Side-chain changes in a nanobody designed against a recombinase catalytic domain

The target was a resolvase/invertase-type recombinase catalytic domain-containing protein from Gammaproteobacteria.

Target sequence: MKYKGYVSSREFGGMSIPVPAQNSCIREYVSQKNGTFILPNLESSFDNCFHQLFEALNVLHEGDMIVMYSLTMLPDGIKLETFIDKCKQKKIGLAFVLENISISKNFSKILDELESYKLSKLELNLDEWKLLVEQYY

Starting nanobody, numbered sequentially rather than by an antibody scheme: DVQLQESGGGLVQAGGSLRLSCAASGSILDLDLVGWWRQAPGKEREFVARILNGTNIKLADSVKGRFTISIDSAENTLALQMNRLKPEDTAVYYCFAFKYDDYWGQGTQVTVSS

Modelled complex:
């Protein structure tokens, strides 16, 4: 199973995590899953730019994953909707190291829940989210 | 770069219909998202309808049941069929597309008289 890394120099979720630290965390996560890690290309520092996130979908195949430090690195609005739909169509999963969430099975419904959560701007409760994800596995 | 050009706007009586069309300089089916936004005078631009990845359709609640969005692949155009028009639908309608970047048309005026 291949994991394409995604890293960004921009702030996300009120956090400023250095790119080398993001890379180390996602690489270690993939190693613990016995996956094949594909190095990320650095995302643009230009605000609201997700070129490398969308490009990651082009280098992956069904059953492969995109791994990033936090789900707060995902886009909002239209770009989130587009990204989630492409993940569902290509059957590419998502992994978030900080939240310890991996979406790789039954992910169409789980991805819909993630999109709905992000669009509603409700606060993330990790315990409730993990229980919800477990209901689909 | 994708260039978008709207057509089909105009003046119509309440209860009437209009069909908007948007021509794209490249293949519409290669775009990740295509859709329609509108802006009434003094208001912010608002969502009307969009198609994700050629198949996933969403409409705003205010137009659901009255408007239909579609792609004509033979003509390489995005269409918005607007039925049972209301004065509240009066706005400039913008064609929108997304693939890596946002692309906007120049807009077409729709005016619904009571």
């Amino acid at each position: 199973m291949k994991y394409k890394g995604y890293v960004s120099s921009r702030e996300f979720g009120g956090m400023s995590i250095p790119v080398p630290a993001q890379n180390s965390c996602i690489r270690e996560y993939v190693s613990q899953k016995n996956g094949t890690f594909i190095l990320p290309n650095l995302e643009s520092s230009f605000d609201n730019c997700f070129h490398q996130l969308f490009e990651a979908l082009n280098v992956l195949h069904e059953g492969d994953m995109i791994v990033m430090y936090s789900l707060t690195m995902l886009p909002d609005g239209i770009k989130l909707e587009t990204f989630i739909d492409k993940c569902k169509q290509k059957k590419i999963g998502l992994a978030f190291v900080l939240e310890n969430i991996s979406i790789s099975k039954n992910f169409s419904k789980i991805l819909d829940e993630l999109e709905s959560y992000k669009l509603s701007k409700l606060e993330l409760n990790l315990d409730e989210w993990k229980l919800l994800v477990e209901q689909y596995y | 770069d994708v260039q978008l050009q709207e057509s089909g706007g105009g003046l119509v009586q309440a209860g009437g219909s209009l069909r908007l069309s948007c021509a794209a300089s490249g293949s519409i089916l290669d775009l990740d998202l295509v859709g329609w936004w509108r802006q009434a005078p003094g208001k912010e631009r608002e969502f009307v309808a969009r198609i994700l990845n050629g198949t996933n359709i969403k409409l705003a609640d205010s137009v659901k049941g009255r408007f239909t969005i579609s792609i004509d692949s033979a003509e390489n155009t995005l269409a918005l069929q607007m039925n049972r028009l209301k004065p509240e639908d009066t706005a400039v309608y913008y064609c929108f597309a997304f693939k890596y970047d946002d692309y906007w048309g120049q807009g077409t005026q729709v005016t619904v008289s009571s």

All structures and effects on binding described here were computed, and none was measured.

The first change, Phe98Glu in the nanobody's CDR3, was predicted to diminish binding sharply. Phe98 had packed against Phe54, Lys79 and Thr82 of the target, whereas the glutamate design could not be placed on the target with confidence. A charged carboxylate was presumably a poor substitute for an aromatic ring among these partly nonpolar neighbors. The starting design remained the incumbent, the best so far.

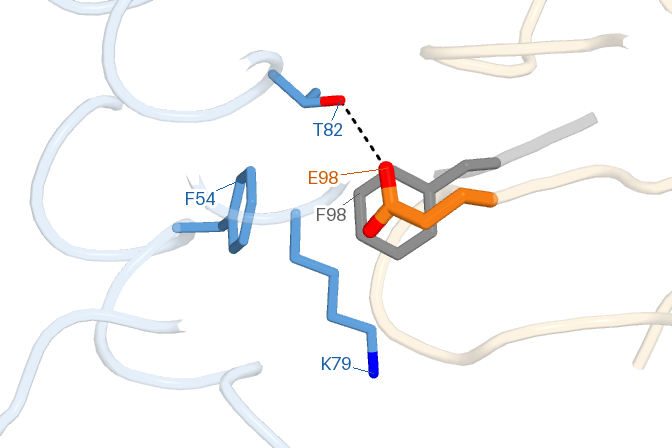
Phe98Glu beside target Phe54, Lys79 and Thr82, with the old side chain in gray, the new one in orange and target residues in blue. In every panel, a dashed line is a polar contact in that particular model; the text goes by what most predictions agree on, which may be fewer bonds.

Leu52Ile, in CDR2, was expected to enhance affinity. Like leucine, isoleucine lay against Glu81, Thr82 and Asp85 on a target helix. Nearby, binder Arg50 gained packing on target Ile78, while binder Trp37 lost it and binder Asp32 left target Thr82. The contacts did not explain the gain, although a hydrophobic side chain branched closer to the backbone may have fitted the helix better. This design became the incumbent.

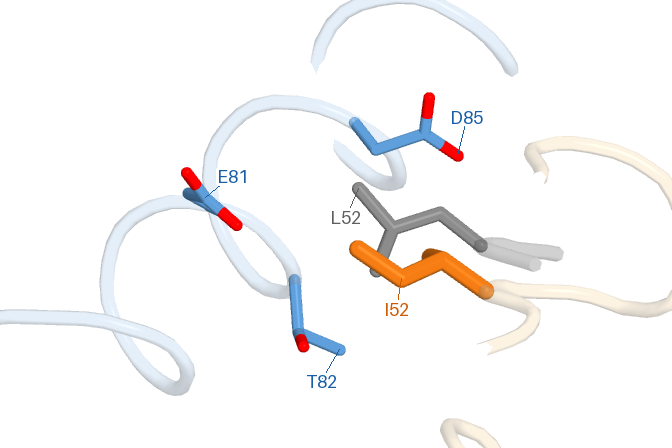
Leu52Ile with target Glu81, Thr82 and Asp85.

Replacing a CDR3 tyrosine, in Tyr100Arg, was predicted to impair binding. The tyrosine had packed on target His51, Phe54 and Glu55 and hydrogen-bonded to Glu55 and Asn58. Arginine touched only His51, through packing and a backbone hydrogen bond, and formed no salt bridge with Glu55 despite its positive charge. The flexible chain apparently could not cover the surface as the ring had, and tyrosine was kept.

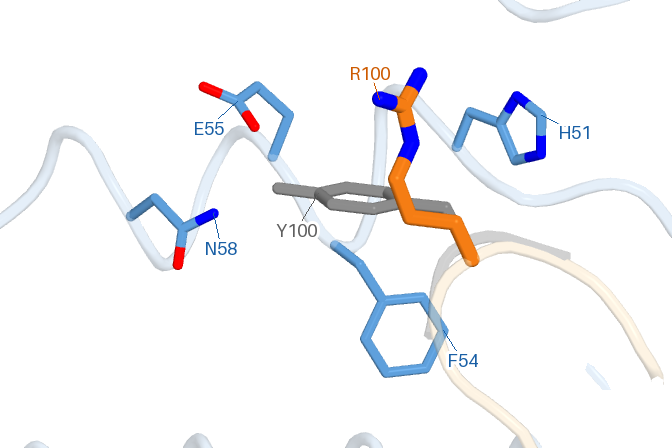
Tyr100Arg with target His51, Phe54, Glu55 and Asn58.

Predicted binding was essentially unchanged by Leu33Phe in CDR1. Both side chains rested on target Ile78. Binder Trp37 and Phe96 gained contact with that residue as Arg50 lost it, and the salt bridges from binder Lys58 to target Glu81 and from binder Asp102 to target Lys79 disappeared. The extra bulk seemed to rearrange the interface without net benefit, so the incumbent stood.

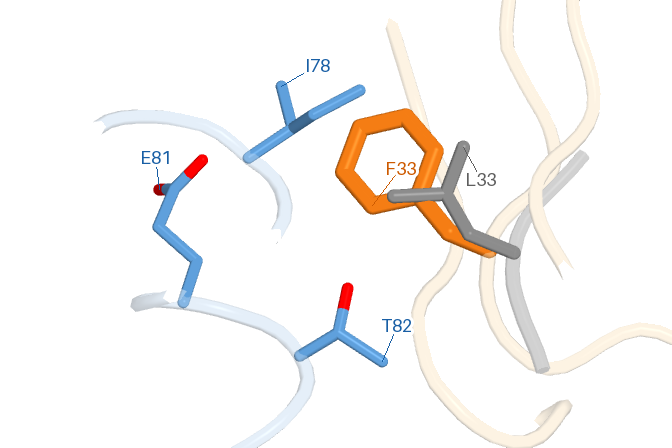
Leu33Phe with target Ile78, Glu81 and Thr82.

Asp102Gly, in CDR3, was expected to reduce affinity. The aspartate had formed a salt bridge with target Lys79, while glycine made no lasting contact. Losing the charge pair was a plausible cause, but the preceding design had shed the same bridge at no net cost, so the added flexibility of glycine may also have mattered. Asp102 was retained.

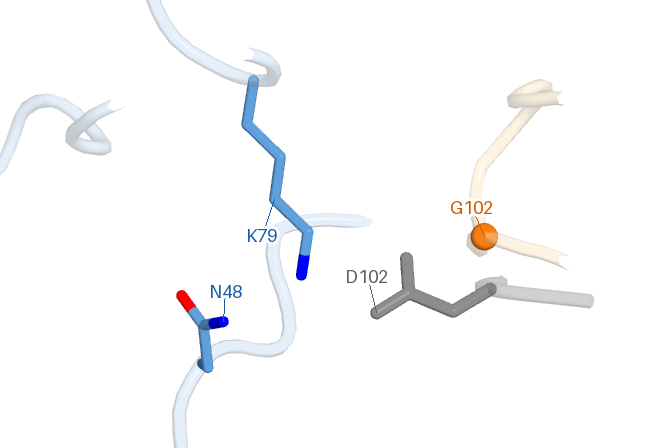
Asp102Gly with target Asn48 and Lys79.

A large loss of binding was predicted for Asn56Ile in CDR2. The asparagine had hydrogen-bonded to target Asp85, which an isoleucine side chain cannot do, and the new design gave no reliable model of the complex. A nonpolar group beside the carboxylate, or a branched residue straining the loop, could have been responsible. The change was discarded.

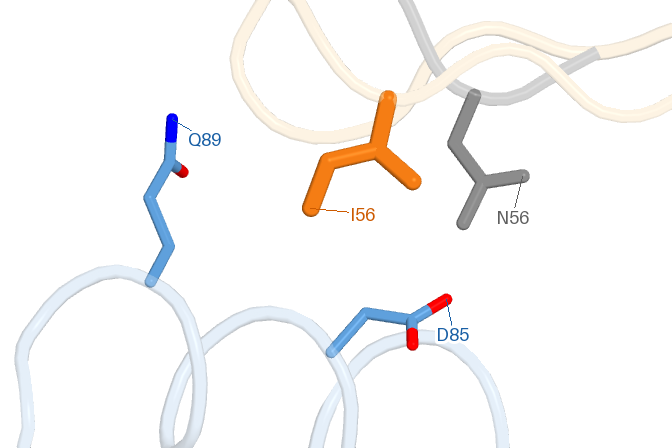
Asn56Ile with target Asp85 and Gln89.

Leu33Ala was predicted to boost binding. Alanine still reached target Ile78, and the binder's framework Trp37 and CDR3 Phe96 now packed there too, with no contact given up. Phenylalanine at position 33 had recruited the same residues, but at the expense of other contacts. The small methyl group perhaps left room for its neighbors to gather around Ile78 together. The new incumbent carried Leu33Ala/Leu52Ile.

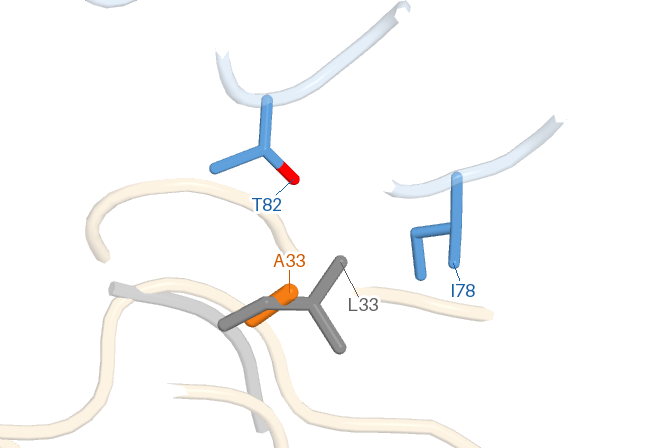
Leu33Ala with target Ile78 and Thr82.

With Ile52Asn, affinity was expected to fall steeply. In this incumbent, isoleucine packed on target Ile78, Glu81, Thr82 and Asp85. Asparagine hydrogen-bonded to Thr82 and Asp85 but packed only on Thr82, and neighboring binder Asn53 lost its own bond to Asp85. Polar groups must give up bonds to water when they enter an interface, so the new bonds probably did little to repay the lost packing. Isoleucine stayed.

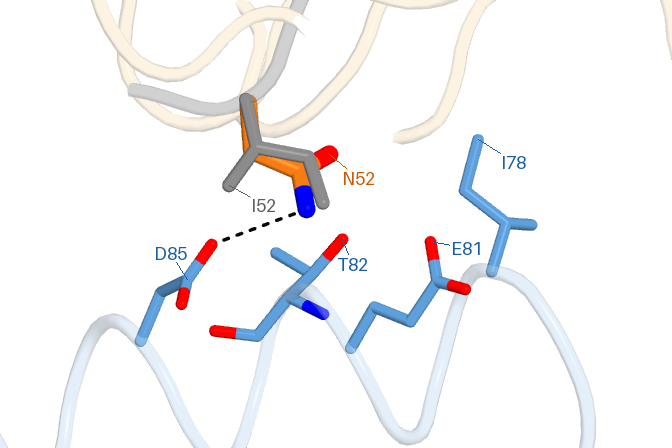
Ile52Asn with target Ile78, Glu81, Thr82 and Asp85.

The Tyr100Gln design was predicted to diminish binding relative to the incumbent. Glutamine made only a backbone hydrogen bond to target His51. Its amide could in principle have replaced the tyrosine hydroxyl, yet the bonds to target Glu55 and Asn58 vanished along with the ring's packing. Hydrogen-bonding capacity alone appeared insufficient, and the change was not adopted.

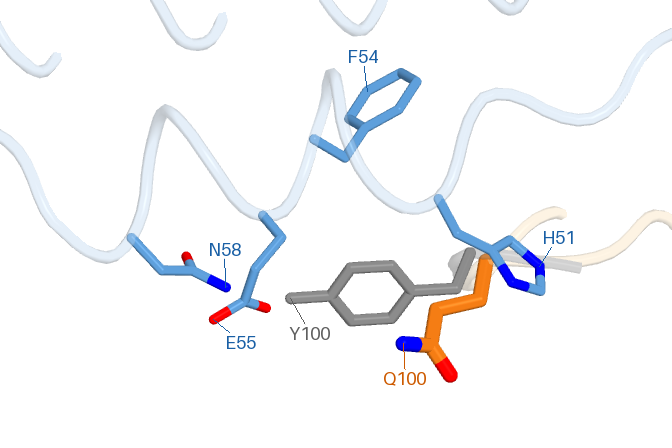
Tyr100Gln with target His51, Phe54, Glu55 and Asn58.

Tyr100Glu was expected to reduce affinity. Glutamate likewise held target His51 only through a backbone hydrogen bond, with none of tyrosine's packing on His51, Phe54 and Glu55. Repulsion from target Glu55 was possible, but positive, neutral and negative replacements had now all lowered predicted binding, which pointed to the missing ring as the shared cause. The incumbent was unchanged.

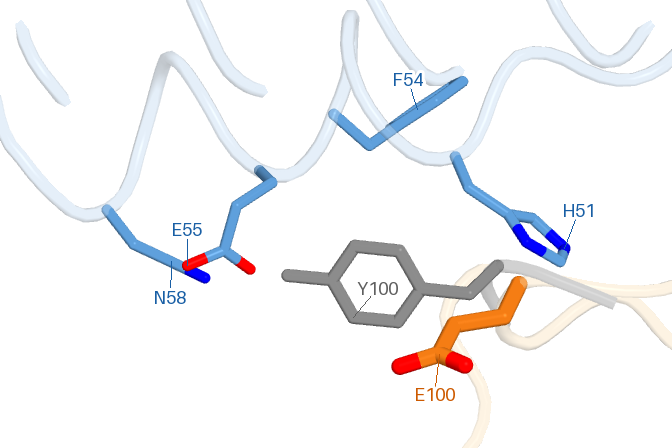
Tyr100Glu with target His51, Phe54, Glu55 and Asn58.

In CDR1, Ala33Pro was predicted to impair binding. Proline kept the contact with target Ile78 and added Thr82. Further away, binder Asn53 bonded to target Gln89, binder Tyr100 paired its backbone with that of target Phe50, and binder Asp101 packed on target Cys49. However, binder Asn53 and Asn56 lost their hydrogen bonds to target Asp85, and binder Asp32 no longer packed on target Lys86. Such scattered effects suggested that proline's constrained backbone had shifted how the nanobody sat. Alanine was kept.

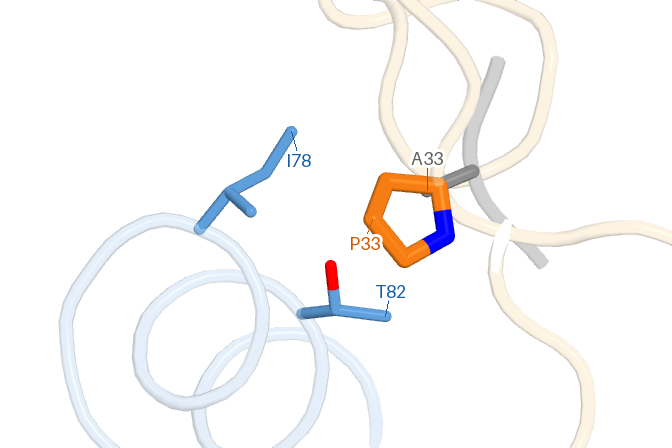
Ala33Pro with target Ile78 and Thr82.

Asp32Trp, at the adjacent CDR1 position, was predicted to improve binding. Aspartate had packed on target Lys86 and formed a salt bridge with it. Tryptophan gave up the bridge but spread across target Phe54, Thr82 and Lys86, while binder Asn53 lost its hydrogen bond to target Asp85. An indole can cover both an aromatic ring and the hydrocarbon stem of a lysine, and this broader packing probably outweighed the polar losses. Asp32Trp/Leu33Ala/Leu52Ile became the incumbent.

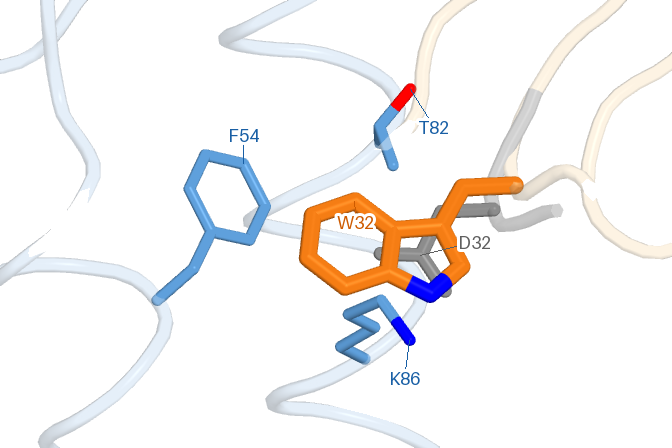
Asp32Trp with target Phe54, Thr82 and Lys86.

Affinity was expected to be greatly reduced by Phe98Asn. The small amide only grazed target Lys79 and Thr82 and did not reach Phe54, all of which phenylalanine had packed against. Elsewhere in CDR3, Tyr100 lost its backbone hydrogen bond to target His51 and Asp102 lost its salt bridge with target Lys79. The ring thus seemed to support the surrounding loop as well as fill its own site, and it was retained.

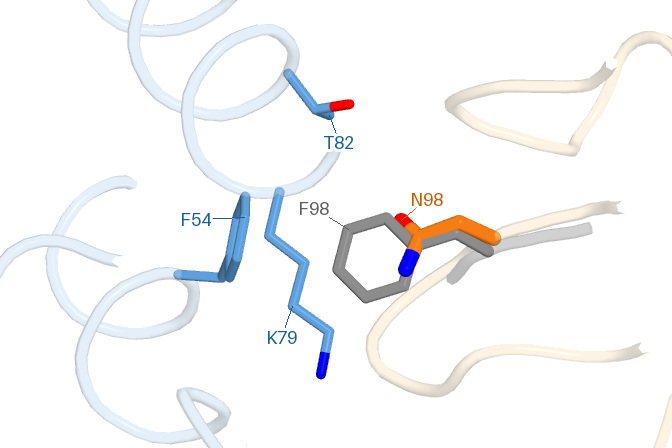
Phe98Asn with target Phe54, Lys79 and Thr82.

Phe98Glu, now made on the tryptophan-bearing incumbent, was predicted to diminish binding severely. This time the contacts could be examined. Glutamate packed on target Lys79, formed a salt bridge with it, and hydrogen-bonded to its backbone and to target Thr82. Binder Asn53 also regained target Asp85. Yet position 98 no longer touched target Phe54, and binder Ala33 left target Ile78. Even well-matched polar contacts apparently could not replace aromatic packing here, and the design was set aside.

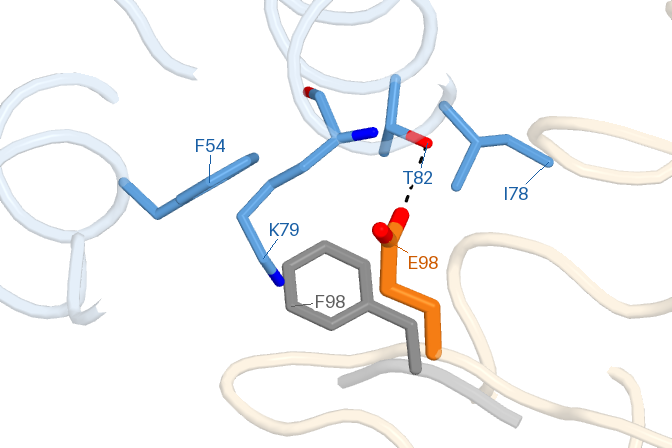
Phe98Glu with target Phe54, Ile78, Lys79 and Thr82.

For Ile52His, the prediction was strongly impaired binding. Histidine preserved isoleucine's packing on target Glu81, Thr82 and Asp85 and added a hydrogen bond to Thr82, so the local contacts gave no explanation. Elsewhere, binder Trp37 lost target Ile78 and binder Tyr100 lost its backbone bond to target His51. A flat, polar ring may have seated poorly where an aliphatic group had fitted. The incumbent held.

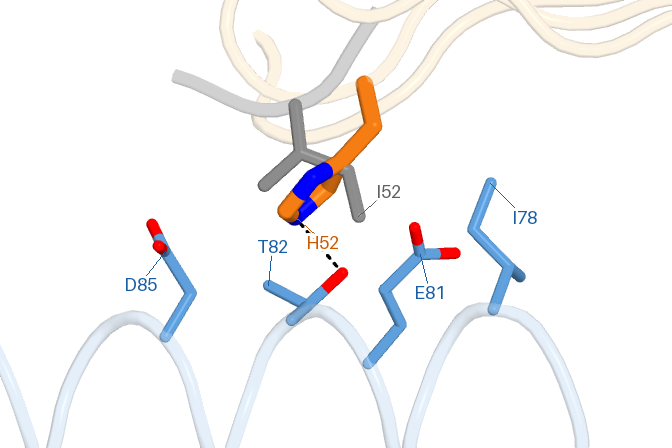
Ile52His with target Ile78, Glu81, Thr82 and Asp85.

Ile52Asn, repeated with Trp32 in place, was expected to reduce affinity substantially. Asparagine made only glancing contact with target Ile78, Glu81, Thr82 and Asp85, and binder Trp37 slipped off Ile78. Asparagine had therefore fared badly both with and without hydrogen bonds to the helix, supporting the inference that this position needed nonpolar packing. Ile52 was kept.

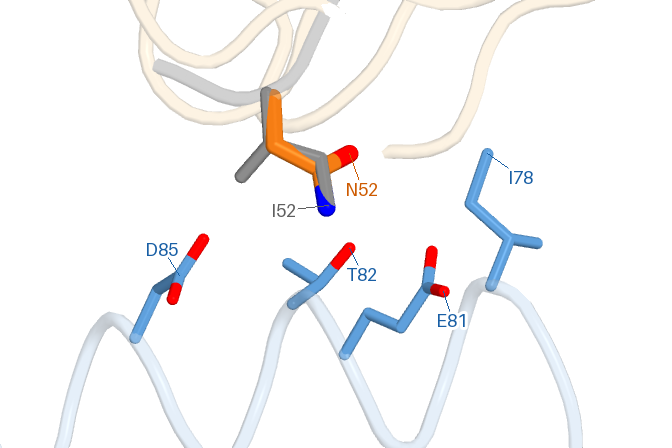
Ile52Asn with target Ile78, Glu81, Thr82 and Asp85.

Tyr100His was predicted to diminish binding. The smaller ring packed on target His51 and Glu55 but lacked tyrosine's contact with Phe54, its hydrogen bond to Glu55 and its backbone bond to His51. Binder Trp32 also lost contact with target Thr82. Aromatic character alone seemed insufficient without tyrosine's reach and hydroxyl, and the change was dropped.

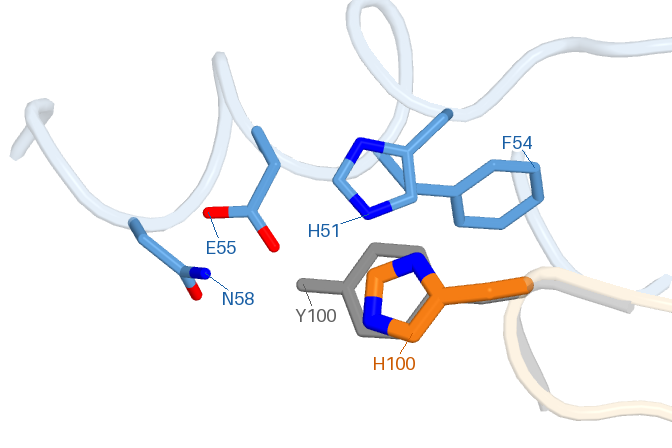
Tyr100His with target His51, Phe54, Glu55 and Asn58.

The best design overall was Asp32Trp/Leu33Ala/Leu52Ile. It had a confidently modelled interface and was predicted to bind far better than the starting nanobody.

Final sequence: DVQLQESGGGLVQAGGSLRLSCAASGSILDLWAVGWWRQAPGKEREFVARIINGTNIKLADSVKGRFTISIDSAENTLALQMNRLKPEDTAVYYCFAFKYDDYWGQGTQVTVSS

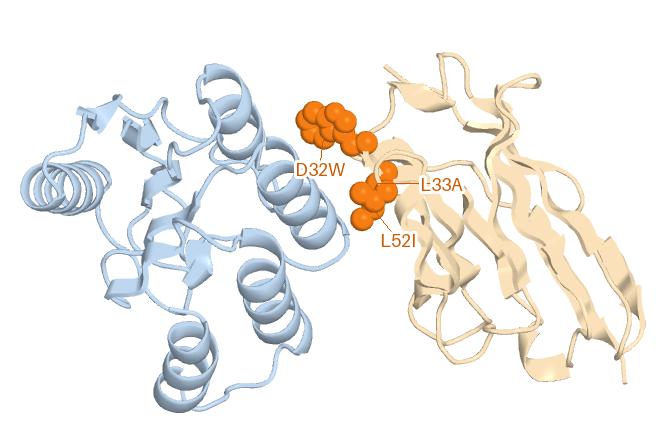
The whole final complex, with the target in pale blue, the binder in pale orange and side chains that differ from the start as orange spheres.

Taken together, the predictions favored a binder that covered the target's helical surface with well-fitted nonpolar and aromatic groups. Around target Phe54, they favored tryptophan at binder position 32, extending to Thr82 and Lys86; phenylalanine at 98, extending to Lys79 and Thr82; and tyrosine at 100, packing on His51 and hydrogen-bonding to Glu55. Along target Glu81, Thr82 and Asp85, they preferred aliphatic isoleucine at binder position 52. Target Ile78 was best served by a small alanine at 33, accompanied by binder Trp37, Arg50 and Phe96.

Polar contacts complemented this packing, with binder Arg50 and Lys58 pairing with target Glu81, Asp102 with target Lys79, and Asp101 with target His51, although of these only Asp102 was varied. Asparagine was preferred to isoleucine at binder position 56, even though its bond to target Asp85 was absent from the final model. The predictions disfavored proline at 33, glycine at 102 and every tested substitute for Tyr100. They also weighed heavily against polar or charged replacements at 52 and 98, even when these made new hydrogen bonds or a salt bridge.